# Editing a nanobody against a DUF2513 protein

The surface this nanobody covers is made mostly of helix, with some loop, and mixes small hydrophobic side chains with charged and polar ones. It belongs to a putative DUF2513 protein from Rhodobacterales, and the sequence used may be just one domain. All the structures and outcomes here come from computation, not measurement.

Target: MAEMAMWGIDMRRDDELIRKYMFEMEDAPEWVVWFMPDEGDEEGEAKYYHLRLLADEGFLQETGPNGCNFRITNAGHDFIGMMRDEGLWKQMKIRASTVVPRYGLRLLFEVGNAIVRNRLAELGVPLD

Starting nanobody: EVQLVESGGGLVQAGGSLRLSCVASGIDIEYHIMAWYRQPPGNERDWVATIISNLIYYADSVKGRFTVSRDNAKNTLYLQMNSLEPEDTATYYCWDDDHQIWGQGTLVTVSS

Co-folded model of the target and the binder:
Amino acid sequence: MAEMAMWGIDMRRDDELIRKYMFEMEDAPEWVVWFMPDEGDEEGEAKYYHLRLLADEGFLQETGPNGCNFRITNAGHDFIGMMRDEGLWKQMKIRASTVVPRYGLRLLFEVGNAIVRNRLAELGVPLD
Amino acid sequence: EVQLVESGGGLVQAGGSLRLSCVASGIDIEYHIMAWYRQPPGNERDWVATIISNLIYYADSVKGRFTVSRDNAKNTLYLQMNSLEPEDTATYYCWDDDHQIWGQGTLVTVSS
Repeated sequence: MAEMAMWGIDMRRDDELIRKYMFEMEDAPEWVVWFMPDEGDEEGEAKYYHLRLLADEGFLQETGPNGCNFRITNAGHDFIGMMRDEGLWKQMKIRASTVVPRYGLRLLFEVGNAIVRNRLAELGVPLD
Repeated sequence: EVQLVESGGGLVQAGGSLRLSCVASGIDIEYHIMAWYRQPPGNERDWVATIISNLIYYADSVKGRFTVSRDNAKNTLYLQMNSLEPEDTATYYCWDDDHQIWGQGTLVTVSS
């Protein structure tokens, strides 16, 4: 019974796991990464869940004749760039939570874009 | 001095419309994350809508009835409120998230 712990029963999106798994995708030697969790592997199931959420929003693309092959999209690379800046990542989460009570991945990304665009405008970089 | 000044509130019959303005001074609000909030009498301040670049997010209670827009040339954020209901009665506040400042608010009263 102890080995049947309540782990992973409640699958929820976790922003730090999103960040972790996107870094793992970018750091992988392969451009296309095959991933399918083993049955009963709760950590692997959580990873697959998050990869699918990223694919739903267009930050990854699931490919291959049997699925489960993931590649990072252009938007995914932009998102990773924001995530690797610790200060920007923290600011994105704080501001998203402040201005929209329940934010999703798309909103989080768009908050990051807004921060970058405002900084560029303040520096006098032409936009558009 | 940095300021946000809301205007356009007033008394309106249920089913009517109002357009609120939030004029910014001392700052340029282009590319800022901005929001509208409202505080019903005797209640806490509730989120209404947020504008990020050209994307706008609305609270469920106002979707389809309220529209946010921004006029950069006038440095003004707008809230167009249609199909007003008595439950929309509140003081409406403009928020600039980049500078962490509130306006002073404009009162909207919707009578039945």

Numbering runs sequentially along each chain and follows no antibody scheme. The target's helices offer hydrophobic Val99, Leu107, Val111, Ala114 and Ala121, along with Arg95, Thr98, Arg106, Glu110, Arg117 and Asn118. Its loops add Val100, Pro101 and Leu127. The binder meets this surface with its three CDR loops and part of its framework. Each mutant is made from the running best and compared with it.

## Y57T

If Y57T is introduced into the binder, predicted binding improves. Tyr57, in CDR2, rests against the target's Leu107. The smaller threonine keeps that contact, and the binder's Leu55 now reaches Leu107 too. Removing the ring may let the loop settle more closely. This mutant becomes the running best.

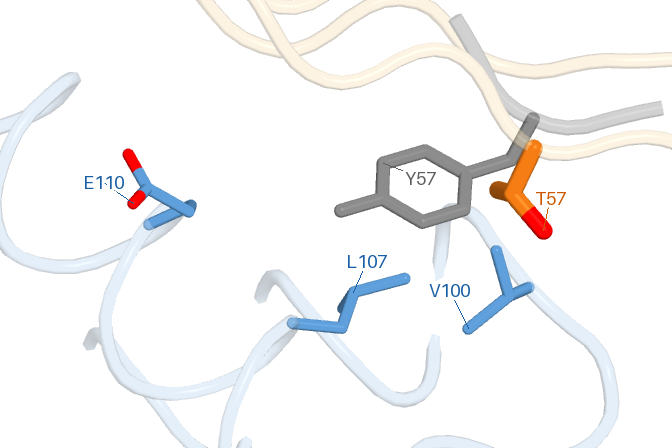
Y57T near the target's Val100, Leu107 and Glu110, with the old side chain gray, the new one orange and target residues blue. Each close-up shows one of several predicted models, with close polar atoms joined by dashes; the text goes by what most predictions agree on, which may be fewer bonds.

## H32L

H32L gives a binder predicted to be far looser than the running best. His32, in CDR1, only grazes the target's Asn118, yet with leucine there the complex has no reliable modelled arrangement. So faint a contact does not explain the loss; the histidine may help shape its loop.

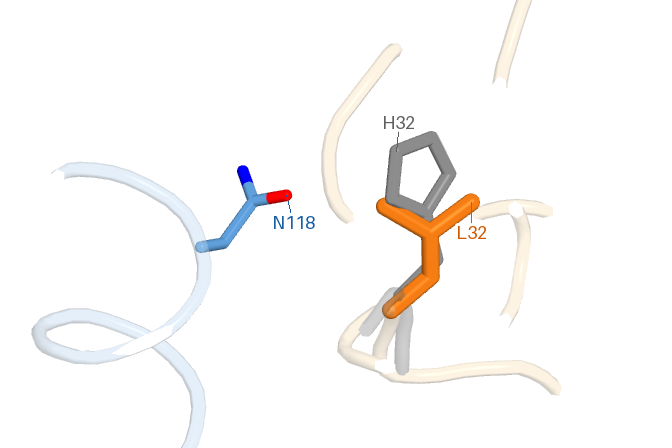
H32L beside the target's Asn118.

## D98K

Carrying D98K, the binder is expected to attach much less firmly. Asp98, in CDR3, forms a salt bridge with the target's Arg95 and a hydrogen bond to its Asn118. Lysine reverses the charge next to that arginine, which may be why the mutant cannot be placed with confidence.

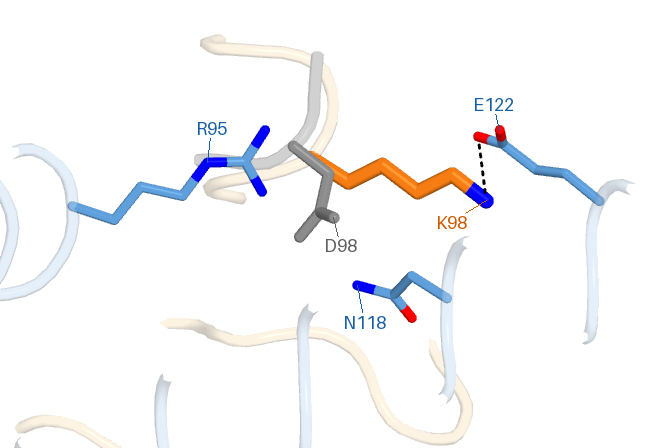
D98K with the target's Arg95, Asn118 and Glu122.

## Y31K

As far as predicted binding goes, Y31K is highly detrimental. Tyr31, in CDR1, lies against the target's Arg117, Asn118, Ala121 and Leu127, while the lysine mutant finds no dependable fit. A flexible, positive side chain is probably a poor substitute for a broad ring, particularly beside an arginine.

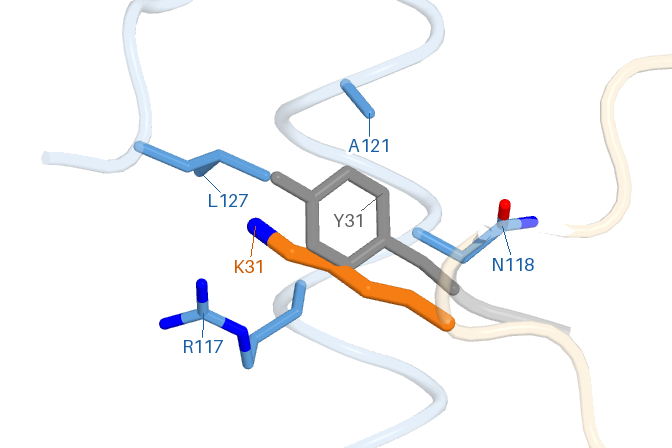
Y31K, laid onto the earlier design's pose, with the target's Arg117, Asn118, Ala121 and Leu127.

## Y31S/L55Q

If Y31S and L55Q go in together, computed binding weakens sharply, and the binder's placement becomes uncertain. Serine removes the ring from the target's Arg117 patch. Glutamine puts a polar group where the binder's Leu55 touches the target's Leu107 and Glu110. Both give up hydrophobic surface, and either could be responsible.

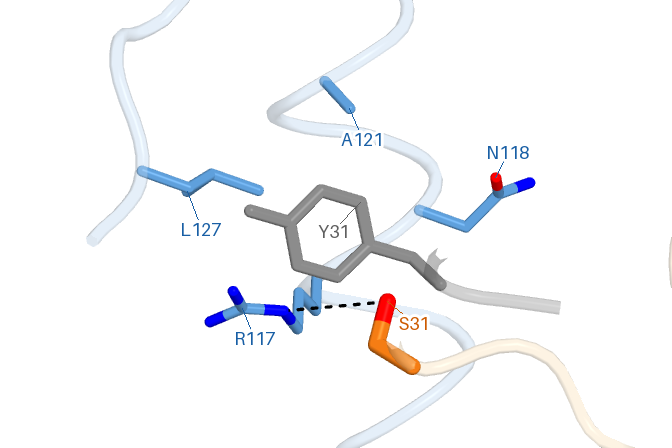
The Y31S edit with the target's Arg117, Asn118, Ala121 and Leu127.

## D98H

With D98H, the prediction is a much looser binder than the running best, with no convincing docked structure. Histidine is mostly neutral and cannot replace the aspartate's salt bridge to the target's Arg95. This suggests that losing the acid is costly even without a charge reversal.

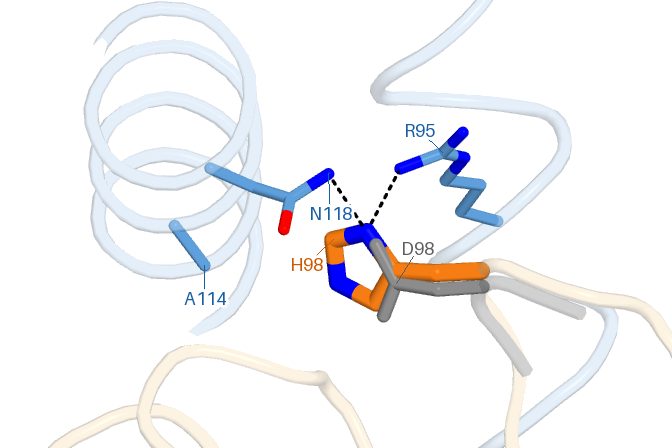
D98H with the target's Arg95, Ala114 and Asn118.

## T50V

Carrying T50V, the binder is predicted to hold on far less firmly. Thr50, in CDR2, hydrogen-bonds to the backbone of the target's Val99 and nestles against Val99 and Val100. Valine has nearly the same shape but no hydroxyl, and yields no trustworthy complex. The hydrogen bond is the likely difference, since covering a backbone polar group without giving it a partner is expensive.

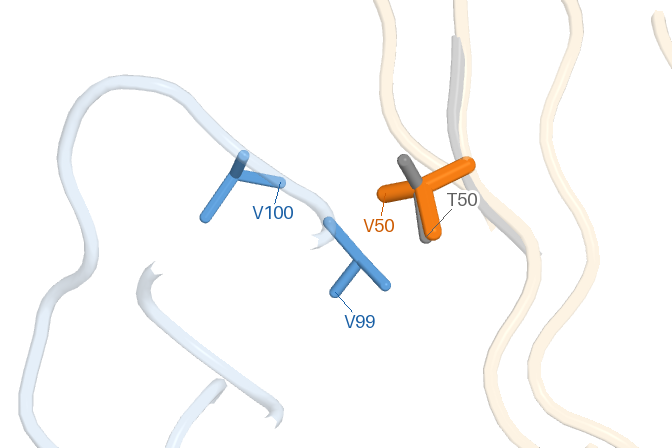
T50V, laid onto the earlier design's pose, with the target's Val99 and Val100.

## E30R

For modelled binding, E30R is beneficial. Neither glutamate nor arginine at this CDR1 position makes a lasting contact with the target, so the contacts do not explain the gain. An effect on loop shape or overall charge is possible. The edit joins Y57T in the running best.

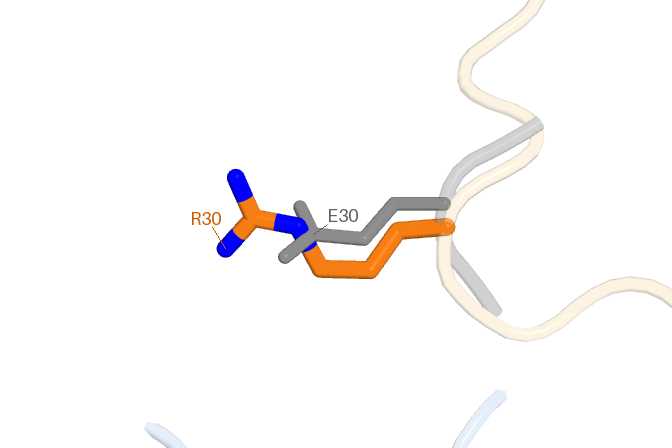
E30R, with no target residue close enough to be drawn.

## I52V/T57E

If I52V and T57E are introduced, binding is expected to improve. In CDR2, Val52 keeps isoleucine's contacts with the target's Leu107, Glu110 and Val111. The binder's Thr57 by now only brushes the target's Val100 and Leu107, whereas Glu57 sits against Val100. The binder's Leu55 also gains the target's Arg106.

The loop seems to fit better, though neither edit can take the credit alone. Both are carried forward with E30R.

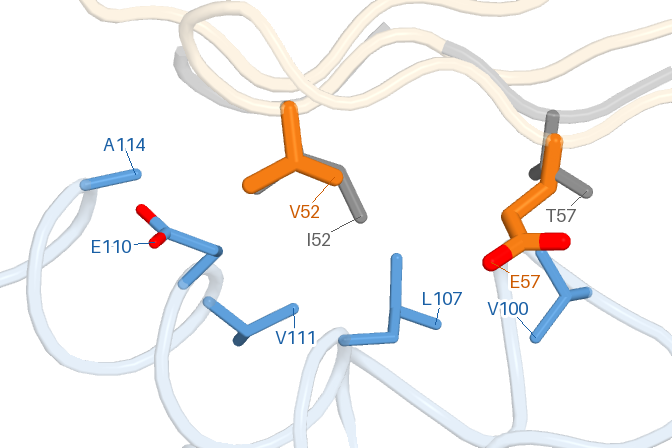
I52V/T57E with the target's Val100, Leu107, Glu110, Val111 and Ala114.

## V52L/D97N

V52L/D97N makes a far looser binder than the running best in the prediction, with no well-defined position on the target. Leucine is longer and branches differently, so it may crowd the target's Leu107, Glu110 and Val111. In CDR3, Asp97 touches the target's Arg95 and Val99 and forms a salt bridge with the arginine, which neutral asparagine cannot do. The two effects cannot be separated here.

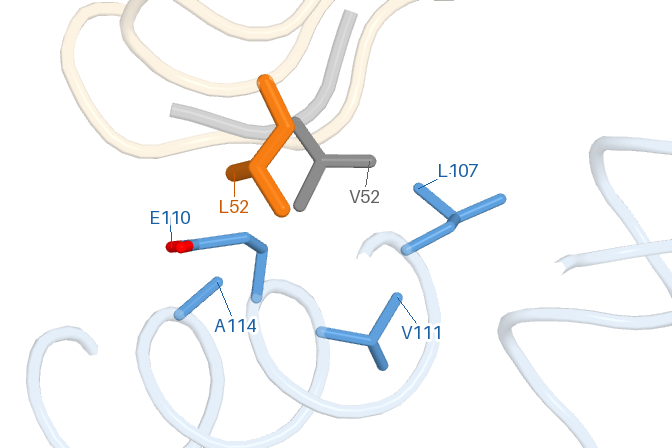
The V52L edit with the target's Leu107, Glu110, Val111 and Ala114.

## Y31I/E57Y

Carrying Y31I/E57Y, the binder is modelled as attaching much less firmly. Ile31 still touches the target's Asn118 and Leu127 but loses Arg117 and Ala121. The restored Tyr57 contacts the target's Val100 and Leu107, while the binder's Leu55 loses Leu107, reversing the shift seen with Y57T.

In the framework, Tyr37 gains a hydrogen bond to the backbone of the target's Thr98, and Trp47 gains contact with its Val99, but these evidently do not compensate. Both edits may contribute to the loss.

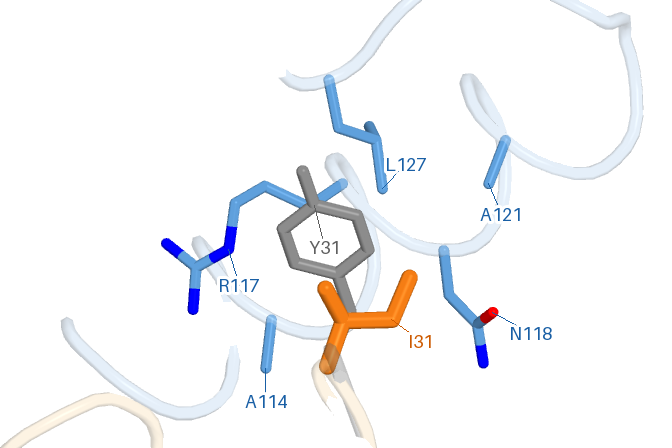
The Y31I edit with the target's Ala114, Arg117, Asn118, Ala121 and Leu127.

## L55W/D97F

In terms of predicted binding, L55W/D97F is detrimental. Trp55 covers the same target residues as leucine: Arg106, Leu107 and Glu110. Phe97 trades the salt bridge for packing against the target's Arg95, Thr98 and Val99, and the binder's Glu57 picks up the target's Leu107.

CDR1, however, loses ground: Tyr31 leaves the target's Asn118 and Ala121, and Ile33 leaves its Val111. One or both new rings may nudge the binder out of place.

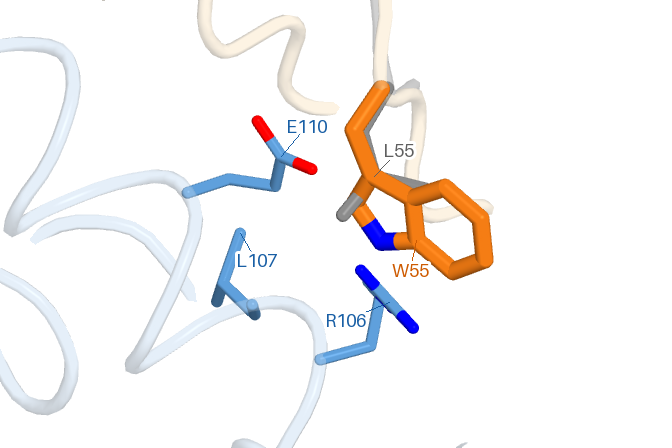
The L55W edit with the target's Arg106, Leu107 and Glu110.

## D97G

If D97G is introduced, predicted binding weakens greatly. Glycine makes a backbone hydrogen bond to the target's Arg95 but gives up the salt bridge and side-chain packing. The binder's Trp95 moves against the target's Val99, while its Tyr31 and Glu57 lose the target's Asn118 and Val100, respectively. Glycine's flexibility may unsettle CDR3 and, through it, the wider interface.

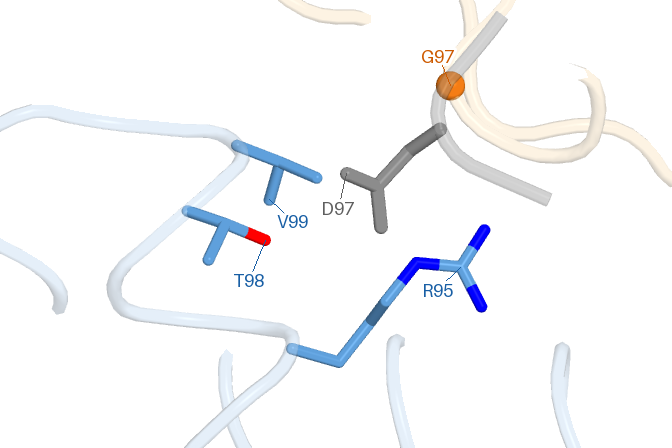
D97G with the target's Arg95, Thr98 and Val99.

## L55V

The L55V mutant is computed to be a looser binder than the running best. Valine still touches the target's Arg106, Leu107 and Glu110, and the binder's Ser53 gains Glu110. Across the interface, though, its Tyr31 loses the target's Asn118 and Ala121. The shorter side chain may tip the binder toward CDR2 at the expense of CDR1.

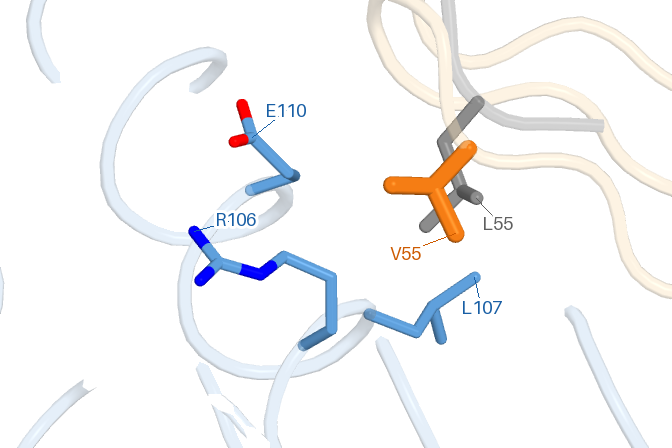
L55V with the target's Arg106, Leu107 and Glu110.

## D98H with E30R/I52V/T57E in place

Carrying D98H, the current binder is expected to attach less firmly, a milder loss than this edit caused earlier. His98 rests on the target's Asn118 and hydrogen-bonds to it, and the binder's Glu57 gains the target's Leu107. These contacts apparently fail to repay the lost salt bridge to the target's Arg95. The intervening edits may make the interface more forgiving.

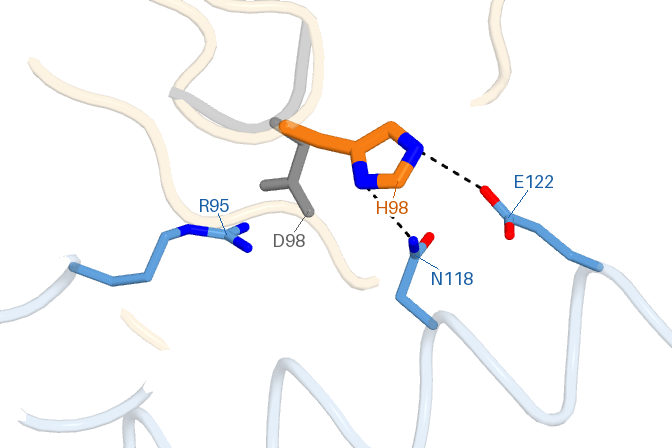
D98H with the target's Arg95, Asn118 and Glu122.

## I33E/L55F

For predicted binding, I33E/L55F is severely detrimental, leaving no credible bound structure. Ile33, in CDR1, sits on the target's hydrophobic Val99, Val111 and Ala114, an unfavorable place to bury a glutamate. Phe55 adds bulk where leucine meets the target's Arg106, Leu107 and Glu110. The buried charge is the stronger chemical suspect, but neither edit is tested alone.

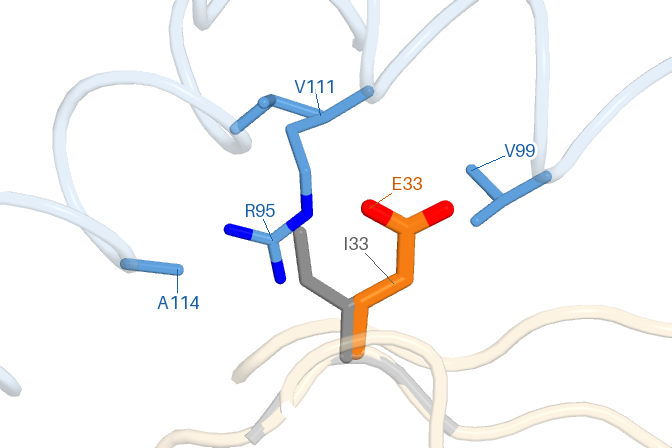
The I33E edit, laid onto the earlier design's pose, with the target's Arg95, Val99, Val111 and Ala114.

## D97S

If D97S is introduced, predicted binding stays about the same. Serine loses the salt bridge and only skims the target's Arg95 and Val99, but the binder's Ile33 and Trp95 gain contact with those residues, respectively. The binder's Trp47 loses its hydrogen bond to the Val99 backbone.

So this salt bridge looks dispensable, and the D97G loss more likely reflects having no side chain at all. The running best keeps Asp97.

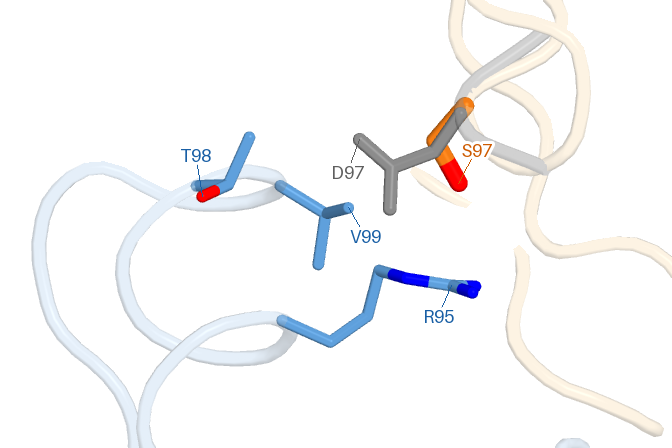
D97S with the target's Arg95, Thr98 and Val99.

## What this target wants from a binder

The best design overall carries E30R/I52V/Y57E relative to the start, with position 57 reached by way of threonine. It is predicted to bind far better than the starting nanobody, and its interface is modelled with confidence.

Final nanobody: EVQLVESGGGLVQAGGSLRLSCVASGIDIRYHIMAWYRQPPGNERDWVATIVSNLIEYADSVKGRFTVSRDNAKNTLYLQMNSLEPEDTATYYCWDDDHQIWGQGTLVTVSS

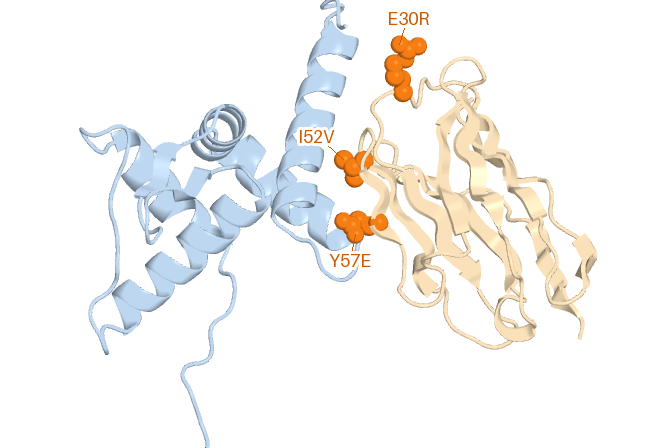
The whole final complex, with the target pale blue, the binder pale orange and the side chains that differ from the start as orange spheres.

The predictions favor covering the target's hydrophobic center with modest aliphatic side chains: Ile33 over Val99, Val111 and Ala114, and Val52 and Leu55 around Leu107 and Glu110. Support for Ile33 and Val52 comes from their contacts and from paired edits, while Leu55 directly outperforms valine. Binder position 57 does better with threonine than tyrosine, and better again with glutamate alongside Val52.

The target's Val99 backbone calls for hydrogen-bond partners, supplied by the binder's Thr50 and its untested framework Trp47. The target's patch of Arg117, Asn118, Ala121 and Leu127 appears to suit the broad ring of Tyr31. Its Arg95 favors an acid at binder position 98, whereas position 97 accepts aspartate or serine. His32 and Arg30 in the binder are also favored, despite little or no contact.

The predictions argue against removing the hydroxyl at binder position 50, placing lysine at 31 or 98 beside the target's arginines, and putting glycine at 97. Paired edits suggest, less certainly, avoiding a charge at 33 and extra bulk at 52 or 55.